Designing an antibody Fv against a DUF1801 protein

The surface this antibody covers is a patch of strands and loops on a DUF1801 domain-containing protein from Microbacteriaceae, where a tyrosine and a methionine lie near positively charged arginines. The structures here are computed, and every effect on binding comes from a calculated interface score rather than an experiment.

Target sequence: MSRGLAATTPEEYLAAAPADQALALRTVLGRLLDALPGAQTVISYGIIVVRVDGRAFVGLSAARTHCSLHLMSTVAAASLAEVLPEGRLVGATVHFSADAPLGPATVRTIVEARRHVLD

Starting design: VH: QVQLVQSGAEVKKPGSSVKVSCKASGGSVSKEANSWVRQAPGQGLEWMGWIVLLLGRDNYAQKFQGRVIITADESSNTAYMELNSLKSEDTAVYYCAKEEEDESASEEVTDYYYLDIWGQGTMVTVSS VL: DIVLTQTPLSLPVSLGDQASISCRSSQSLVYSDGETFFHWYLQKPGQSPKLLIYKVSNRASGVPDRFSGSGSGTDFTLKISRVEAEDLGVYFCSQTDGAGRTTFGAGTKLELK

Predicted starting complex, target first:
Amino acid sequence: MSRGLAATTPEEYLAAAPADQALALRTVLGRLLDALPGAQTVISYGIIVVRVDGRAFVGLSAARTHCSLHLMSTVAAASLAEVLPEGRLVGATVHFSADAPLGPATVRTIVEARRHVLD
Amino acid sequence: QVQLVQSGAEVKKPGSSVKVSCKASGGSVSKEANSWVRQAPGQGLEWMGWIVLLLGRDNYAQKFQGRVIITADESSNTAYMELNSLKSEDTAVYYCAKEEEDESASEEVTDYYYLDIWGQGTMVTVSS
Amino acid sequence: DIVLTQTPLSLPVSLGDQASISCRSSQSLVYSDGETFFHWYLQKPGQSPKLLIYKVSNRASGVPDRFSGSGSGTDFTLKISRVEAEDLGVYFCSQTDGAGRTTFGAGTKLELK
Repeated sequence: MSRGLAATTPEEYLAAAPADQALALRTVLGRLLDALPGAQTVISYGIIVVRVDGRAFVGLSAARTHCSLHLMSTVAAASLAEVLPEGRLVGATVHFSADAPLGPATVRTIVEARRHVLD
Repeated sequence: QVQLVQSGAEVKKPGSSVKVSCKASGGSVSKEANSWVRQAPGQGLEWMGWIVLLLGRDNYAQKFQGRVIITADESSNTAYMELNSLKSEDTAVYYCAKEEEDESASEEVTDYYYLDIWGQGTMVTVSS
Repeated sequence: DIVLTQTPLSLPVSLGDQASISCRSSQSLVYSDGETFFHWYLQKPGQSPKLLIYKVSNRASGVPDRFSGSGSGTDFTLKISRVEAEDLGVYFCSQTDGAGRTTFGAGTKLELK
């Protein structure tokens, strides 16, 4: 999906994704934006990227068989390794299925881990 | 100071392959895009592709899709560009390049795509 | 693909002159967050390219203030207020799209008359 396809906005990206993955990604994106007032979303690296204060914070993508939340930080990945309540951490990416979007508590945990790196 | 040091010049025959290495020091190959740009003699710059290990993502210019493979090895802190099925028009200087790490965000991916740190270039000559 | 057209391709100058180089994009480079990933590079003879200006108008580290970048949307300009010998070489504009695909202009050779 995200290997340089023509999406130039998050809305175009989601419209091109499989419907179930698009719904899950919209759900998680909404939860991220609720936790990050003033954050913006863009397409960067061919995926949805949430920016905080002009800096890349996390990414979201539709993979072939799952959705991904990219932490975009080795420090955040290390801090989440033993405490992540949902999803499966692979490197610095949290995998989740379209039928199990990351819940609000999990998103808050991820946001806290990423905010700590910024400090 | 981040530095990128590339492998030495190569002379290749048409139909063969070349693999150019790019070793980083003072920085990491895993966080920013490891980009490759080439310049044929007397010509301009041509972007070939990149890899971002931390994101598990790569991207290639359509012209090179299917012929180029860009990889990186975190343990040796080295990126590689392999170009297959070489032709005489592939004769060029090949550069690796990356964005310099922001010290305040040194463990994070950046996404501004400017290429601040360049390797010295590797001349690849393809001749019969 | 986005095409960048530089003008002029060759710019003869005397030392101390002002110089101005234009780069035009085939489509707007403004992202939804207002950012523009447009950059200028200088390649001196026998050297690797060097970043000069990033994100339209920001000078890279160590770049003198006689260099300035400006523009928006599709039209961008690099200006040198007083050309010095170390400024001679080929200037390239560059853009990167949301997929991470980069294109370069063809280059402008700044050379002595």

Binder residues carry H: for the heavy chain or L: for the light chain, and target residues have no prefix. Numbering is sequential along each chain.

At the start, CDR-H2 lies against Y45 and M72, CDR-H3 reaches those residues as well as S44, R51 and R55, and the light chain meets V42, R51 and the backbone of Y45 and G46. This design is the current lead until a trial outranks it.

What does H:Y113I+L:F37Y do, in CDR-H3 and CDR-L1?

Prediction: The pair is neutral, and the current lead stays. H:Y113 rests on Y45 and hydrogen-bonds to its backbone and to S44, whereas isoleucine finds no lasting contact. The added hydroxyl lets L:Y37 hydrogen-bond to R51, and L:Y31 engages I43, so light-chain gains may offset the loss.

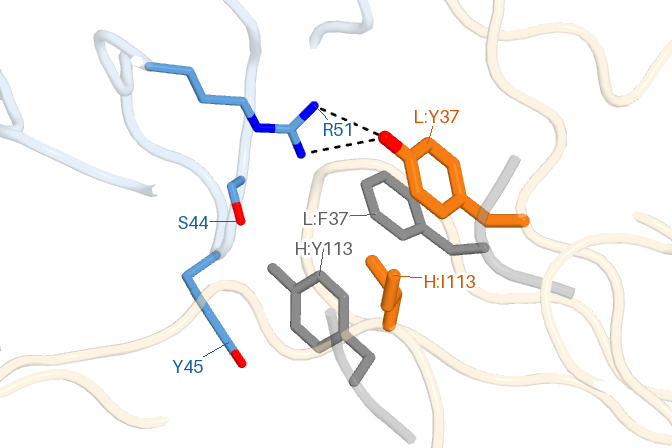
H:Y113I+L:F37Y near S44, Y45 and R51, with old side chains gray, new ones orange and target residues blue. Here and below, any dashes link polar atoms that lie close in one sampled model; the text counts only contacts that most of the models share.

How does H:K31N+H:V52F fare, in CDR-H1 and CDR-H2?

Prediction: It ranks higher and becomes the current lead. H:F52 lies against Y45 as valine does, and H:N31 grazes T74, which H:L54 lets go. An aromatic ring plausibly covers more of the tyrosine, although this trial cannot divide the credit.

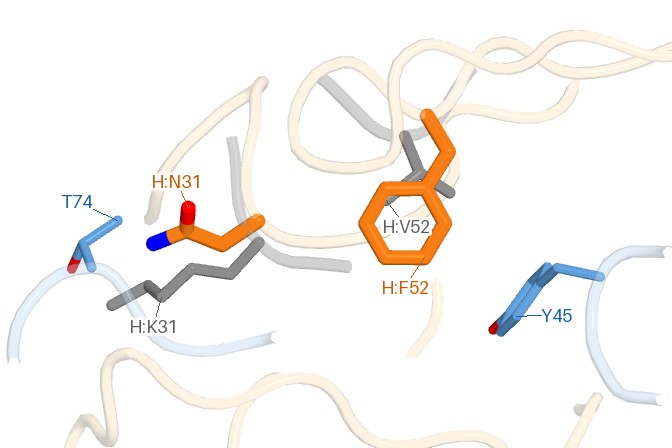
H:K31N+H:V52F with Y45 and T74.

What follows from L:D33K+L:G98H, in CDR-L1 and CDR-L3?

Prediction: The modelled interaction gets much stronger, and both mutations are carried forward. Histidine keeps glycine's backbone hydrogen bonds to Y45 and G46 while adding a side chain against T8 and I43. Lysine gives up aspartate's salt bridge to R51 and only brushes T41 and V42. The binder shifts, bringing H:A33 onto Y45 and L:Y31 onto T8. The new packing may outweigh the lost charge pairing.

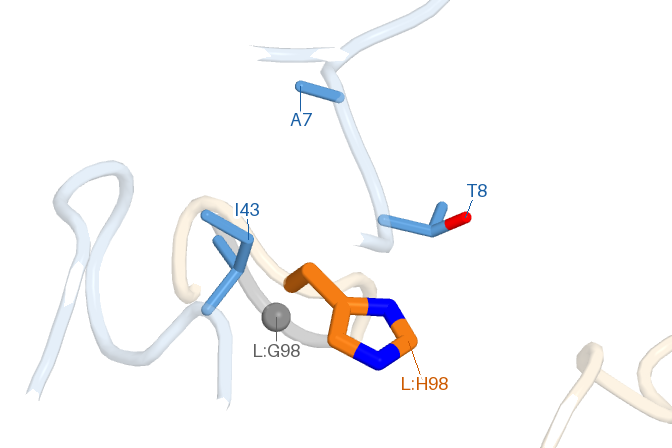
L:G98H beside A7, T8 and I43.

Where does H:Y113N+L:H98G rank?

Prediction: It ranks far lower and is dropped. Asparagine still touches Y45 but loses the hydrogen bond to its backbone. Glycine retains its own backbone bonds but has no side chain to offer T8 and I43. Either loss could contribute.

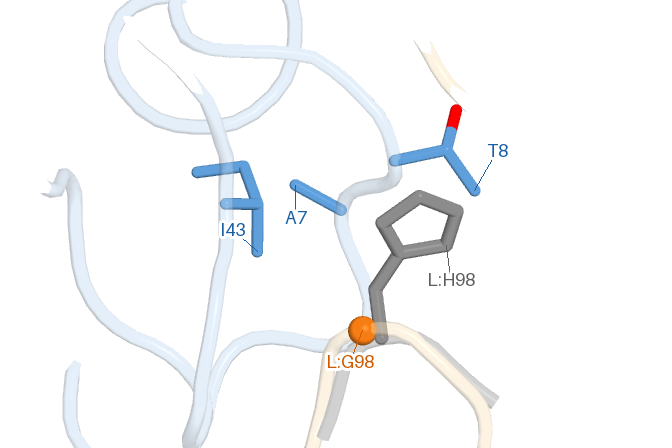
L:H98G beside A7, T8 and I43.

What about H:R57I+H:S104Q, in CDR-H2 and CDR-H3?

Prediction: This design is inferior by the score. H:R57 hydrogen-bonds to the Y45 backbone and leans on I47; isoleucine, whose side chain cannot donate that bond, meets S2 in a shifted pose. H:S104 has only a faint contact with R55 to lose, so the missing arginine seems the likelier cause.

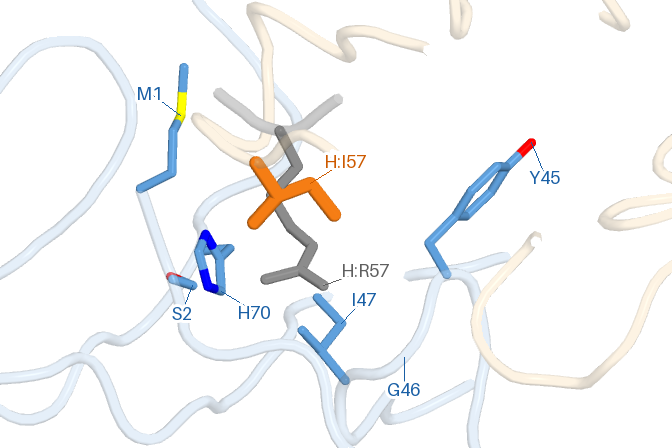
H:R57I with S2, Y45, I47 and H70.

How does the interface respond to H:S104D+H:Y113P?

Prediction: The modelled interaction gets weaker, so the current lead holds. Aspartate finds no stable partner. Proline stays against Y45 but lacks a hydroxyl to bond with its backbone. As the binder moves, H:L54 leaves S73 and L:Y31 leaves T8, and new packing elsewhere apparently fails to compensate.

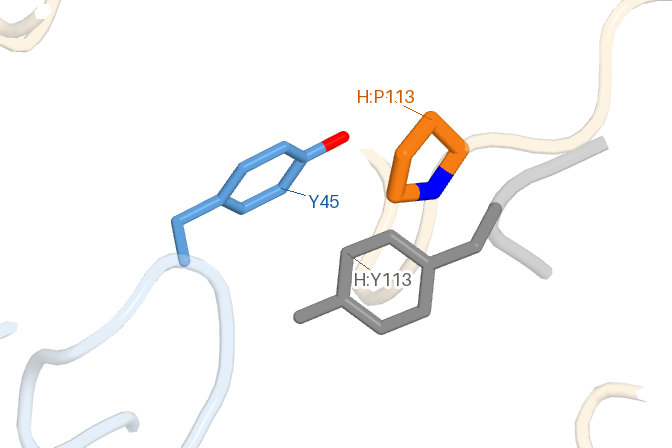
H:Y113P near Y45, with the old binder overlaid on the new pose.

What happens with H:D111L+H:Y113S, both in CDR-H3?

Prediction: The rank is essentially unchanged, and neither mutation is kept. Leucine trades aspartate's hydrogen bond to S44 and salt bridge to R51 for packing against S44, Y45, V49 and A56, while serine hardly reaches Y45. In the shifted pose L:E35 pairs with R51, which may help balance the exchange.

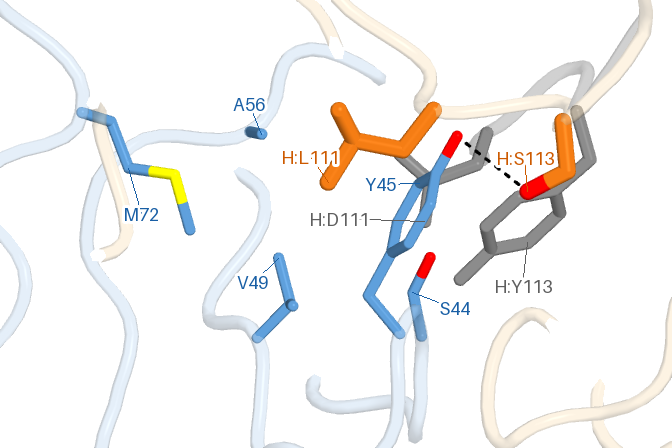
H:D111L+H:Y113S with S44, Y45, V49 and A56, the old binder overlaid on the new pose.

What does H:F52S do by itself?

Prediction: It is expected to weaken binding greatly and is discarded. The small, polar serine loses the ring's contact with Y45, and H:R57 loses its bond to the Y45 backbone. This suggests that phenylalanine both covers the tyrosine and helps position the rest of CDR-H2.

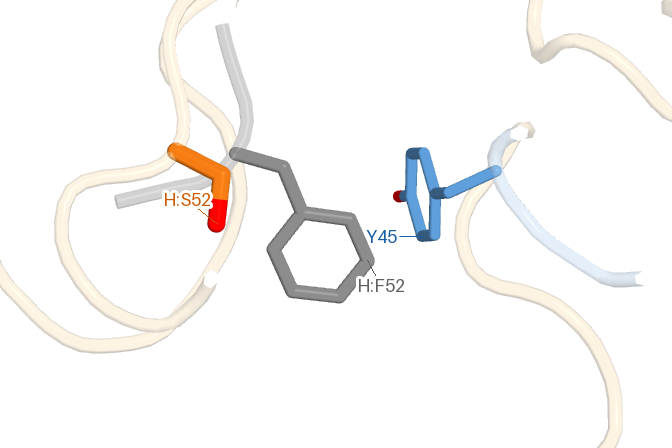
H:F52S beside Y45.

How does H:L54G+H:D102G compare, in CDR-H2 and CDR-H3?

Prediction: It is far inferior by the score. Glycine gives up leucine's packing against M72 and S73, and the pose changes. Position H:102 has no persistent target contact before or after. Lost packing is a plausible cause, although glycine could also loosen either loop.

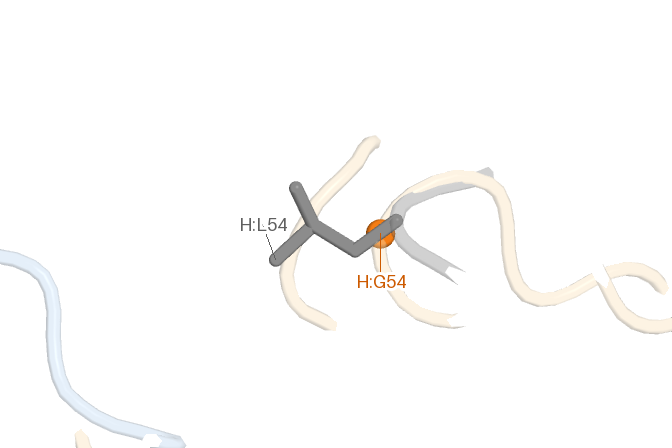
H:L54G, with the old binder overlaid on the new pose and no target residue near enough to draw.

What should we expect from H:F52L+L:Y31H?

Prediction: The pair is deleterious and is set aside. Leucine still meets Y45, but H:A33 slips off it as the binder moves, and histidine in CDR-L1 does not maintain tyrosine's contact with T8. The larger rings may fill these sites better, though their effects are not separated.

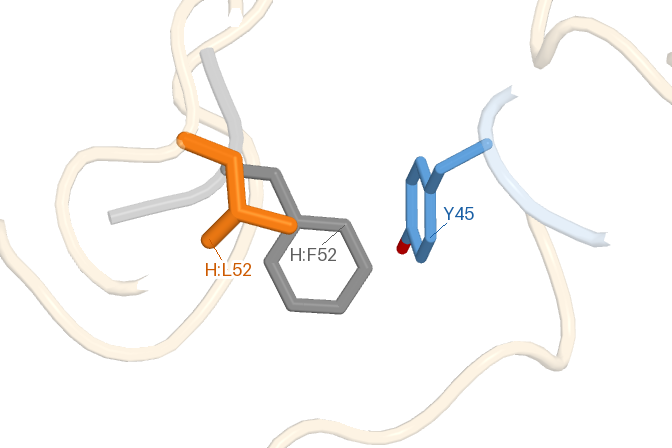
H:F52L beside Y45.

What is the effect of H:L54S alone?

Prediction: The design ranks lower, leaving the current lead in place. Serine still touches M72 and adds a backbone hydrogen bond there, but loses S73. H:L55 and the framework residue H:E74 also gain hydrogen bonds. These additions apparently cannot replace a nonpolar side chain beside the methionine.

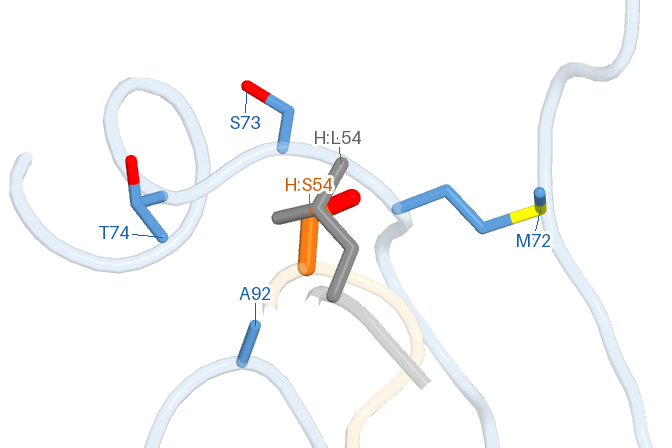
H:L54S with M72, S73, T74 and A92.

How does H:L54V+H:R57W turn out?

Prediction: The modelled interaction gets much weaker, and the pair is not adopted. Valine preserves the contacts with M72 and S73. Tryptophan lies against R3 and I47 without arginine's bond to the Y45 backbone, and L:H98 loses I43 in the altered pose. The bulky ring may be hard to accommodate.

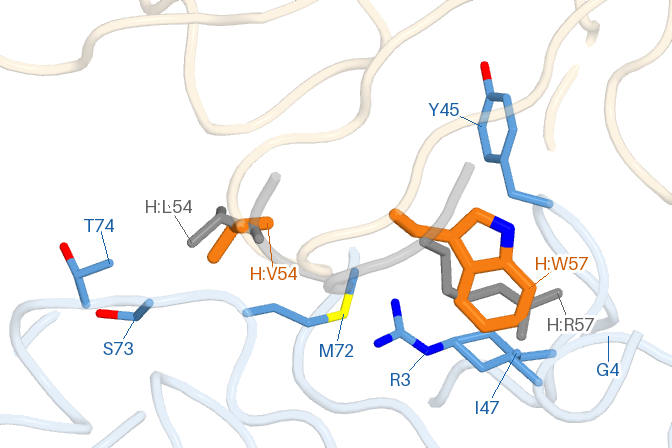
H:L54V+H:R57W with R3, Y45, I47, M72 and S73.

And what does H:L54V do alone?

Prediction: It is beneficial and joins the current lead. Valine touches M72 and S73 just as leucine does, so the contacts do not explain the gain. The comparison does, however, point to H:R57W as the source of the preceding drop.

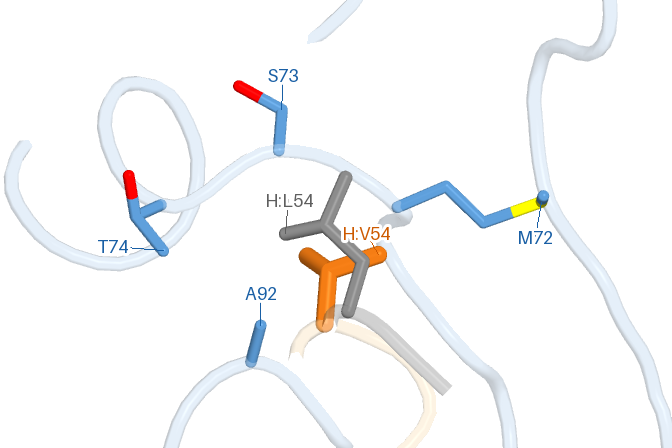
H:L54V with M72, S73, T74 and A92.

Where does H:V109F+H:Y113K land, within CDR-H3?

Prediction: It ranks lower and is not retained. In the current lead, H:V109 sits against Q40 and G54, its backbone bonded to R51; phenylalanine instead meets A56 and M72 in a shifted pose. Lysine touches Y45 and hydrogen-bonds to S44 but puts positive charge near R51. That repulsion and lost light-chain contacts with T8 and T41 may outweigh new salt bridges to R51 and R55.

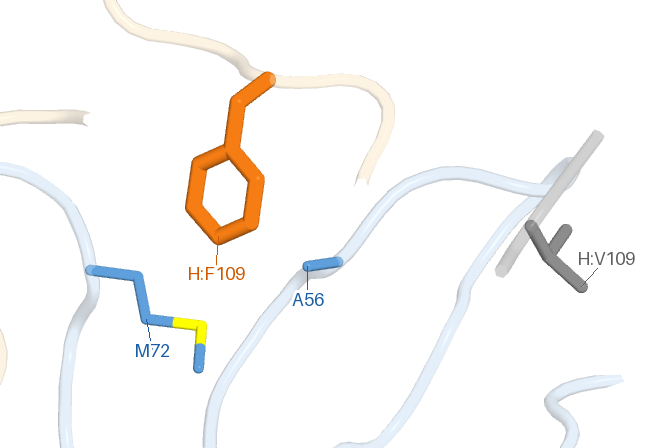
H:V109F near A56 and M72, with the old binder overlaid on the new pose.

What comes of L:Y31L+L:K33D, both in CDR-L1?

Prediction: Together they are expected to weaken binding sharply, and the current lead stands. Aspartate regains V42 and the salt bridge to R51, but the hydrogen bond that lysine now makes to the T41 backbone disappears. Leucine loses T8, and the binder shifts. Restoring a charge pair seems insufficient to offset these changes.

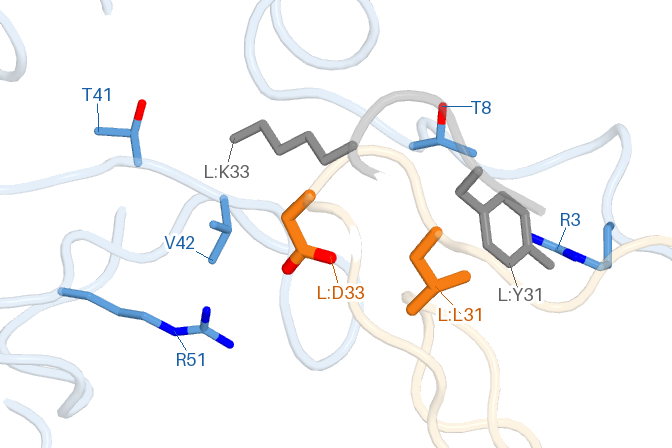
L:Y31L+L:K33D with T8, T41, V42 and R51.

The best design overall carries H:K31N+H:V52F+H:L54V+L:D33K+L:G98H. It ranks far higher than the start, and its interface is modelled with confidence.

Final design: VH: QVQLVQSGAEVKKPGSSVKVSCKASGGSVSNEANSWVRQAPGQGLEWMGWIFLVLGRDNYAQKFQGRVIITADESSNTAYMELNSLKSEDTAVYYCAKEEEDESASEEVTDYYYLDIWGQGTMVTVSS VL: DIVLTQTPLSLPVSLGDQASISCRSSQSLVYSKGETFFHWYLQKPGQSPKLLIYKVSNRASGVPDRFSGSGSGTDFTLKISRVEAEDLGVYFCSQTDHAGRTTFGAGTKLELK

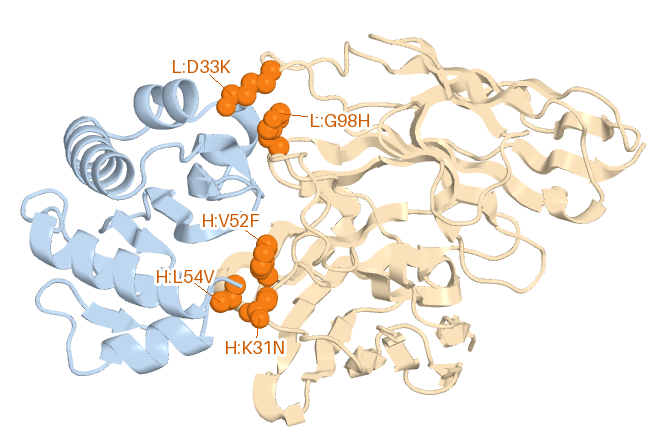
The final complex, with the target pale blue, the binder pale orange and side chains that differ from the start as orange spheres.

So what does this target want from a binder? The predictions favor surrounding Y45 with aromatic side chains, here H:W50, H:F52 and H:Y113, with the clearest evidence for H:F52. They also favor hydrogen bonds to that loop's backbone, supplied by H:R57, H:Y113 and the main chain of L:H98. Beside M72 and S73, a compact nonpolar residue suits H:54, with valine ahead of leucine and leucine ahead of serine. On the light chain, the favored combination places L:H98 against T8 and I43, L:Y31 against T8 and L:K33 at the T41 backbone, although none is tested alone.

The predictions argue against serine at H:52 or H:54 and tryptophan at H:57. With less certainty, because the mutations come paired, they disfavor glycine at H:54 or L:98, isoleucine at H:57 and positive charge at H:113 near R51. Replacing H:Y113 is neutral only alongside a partner mutation that adds contacts of its own, and an extra hydrogen bond or salt bridge is no guarantee of stronger predicted binding.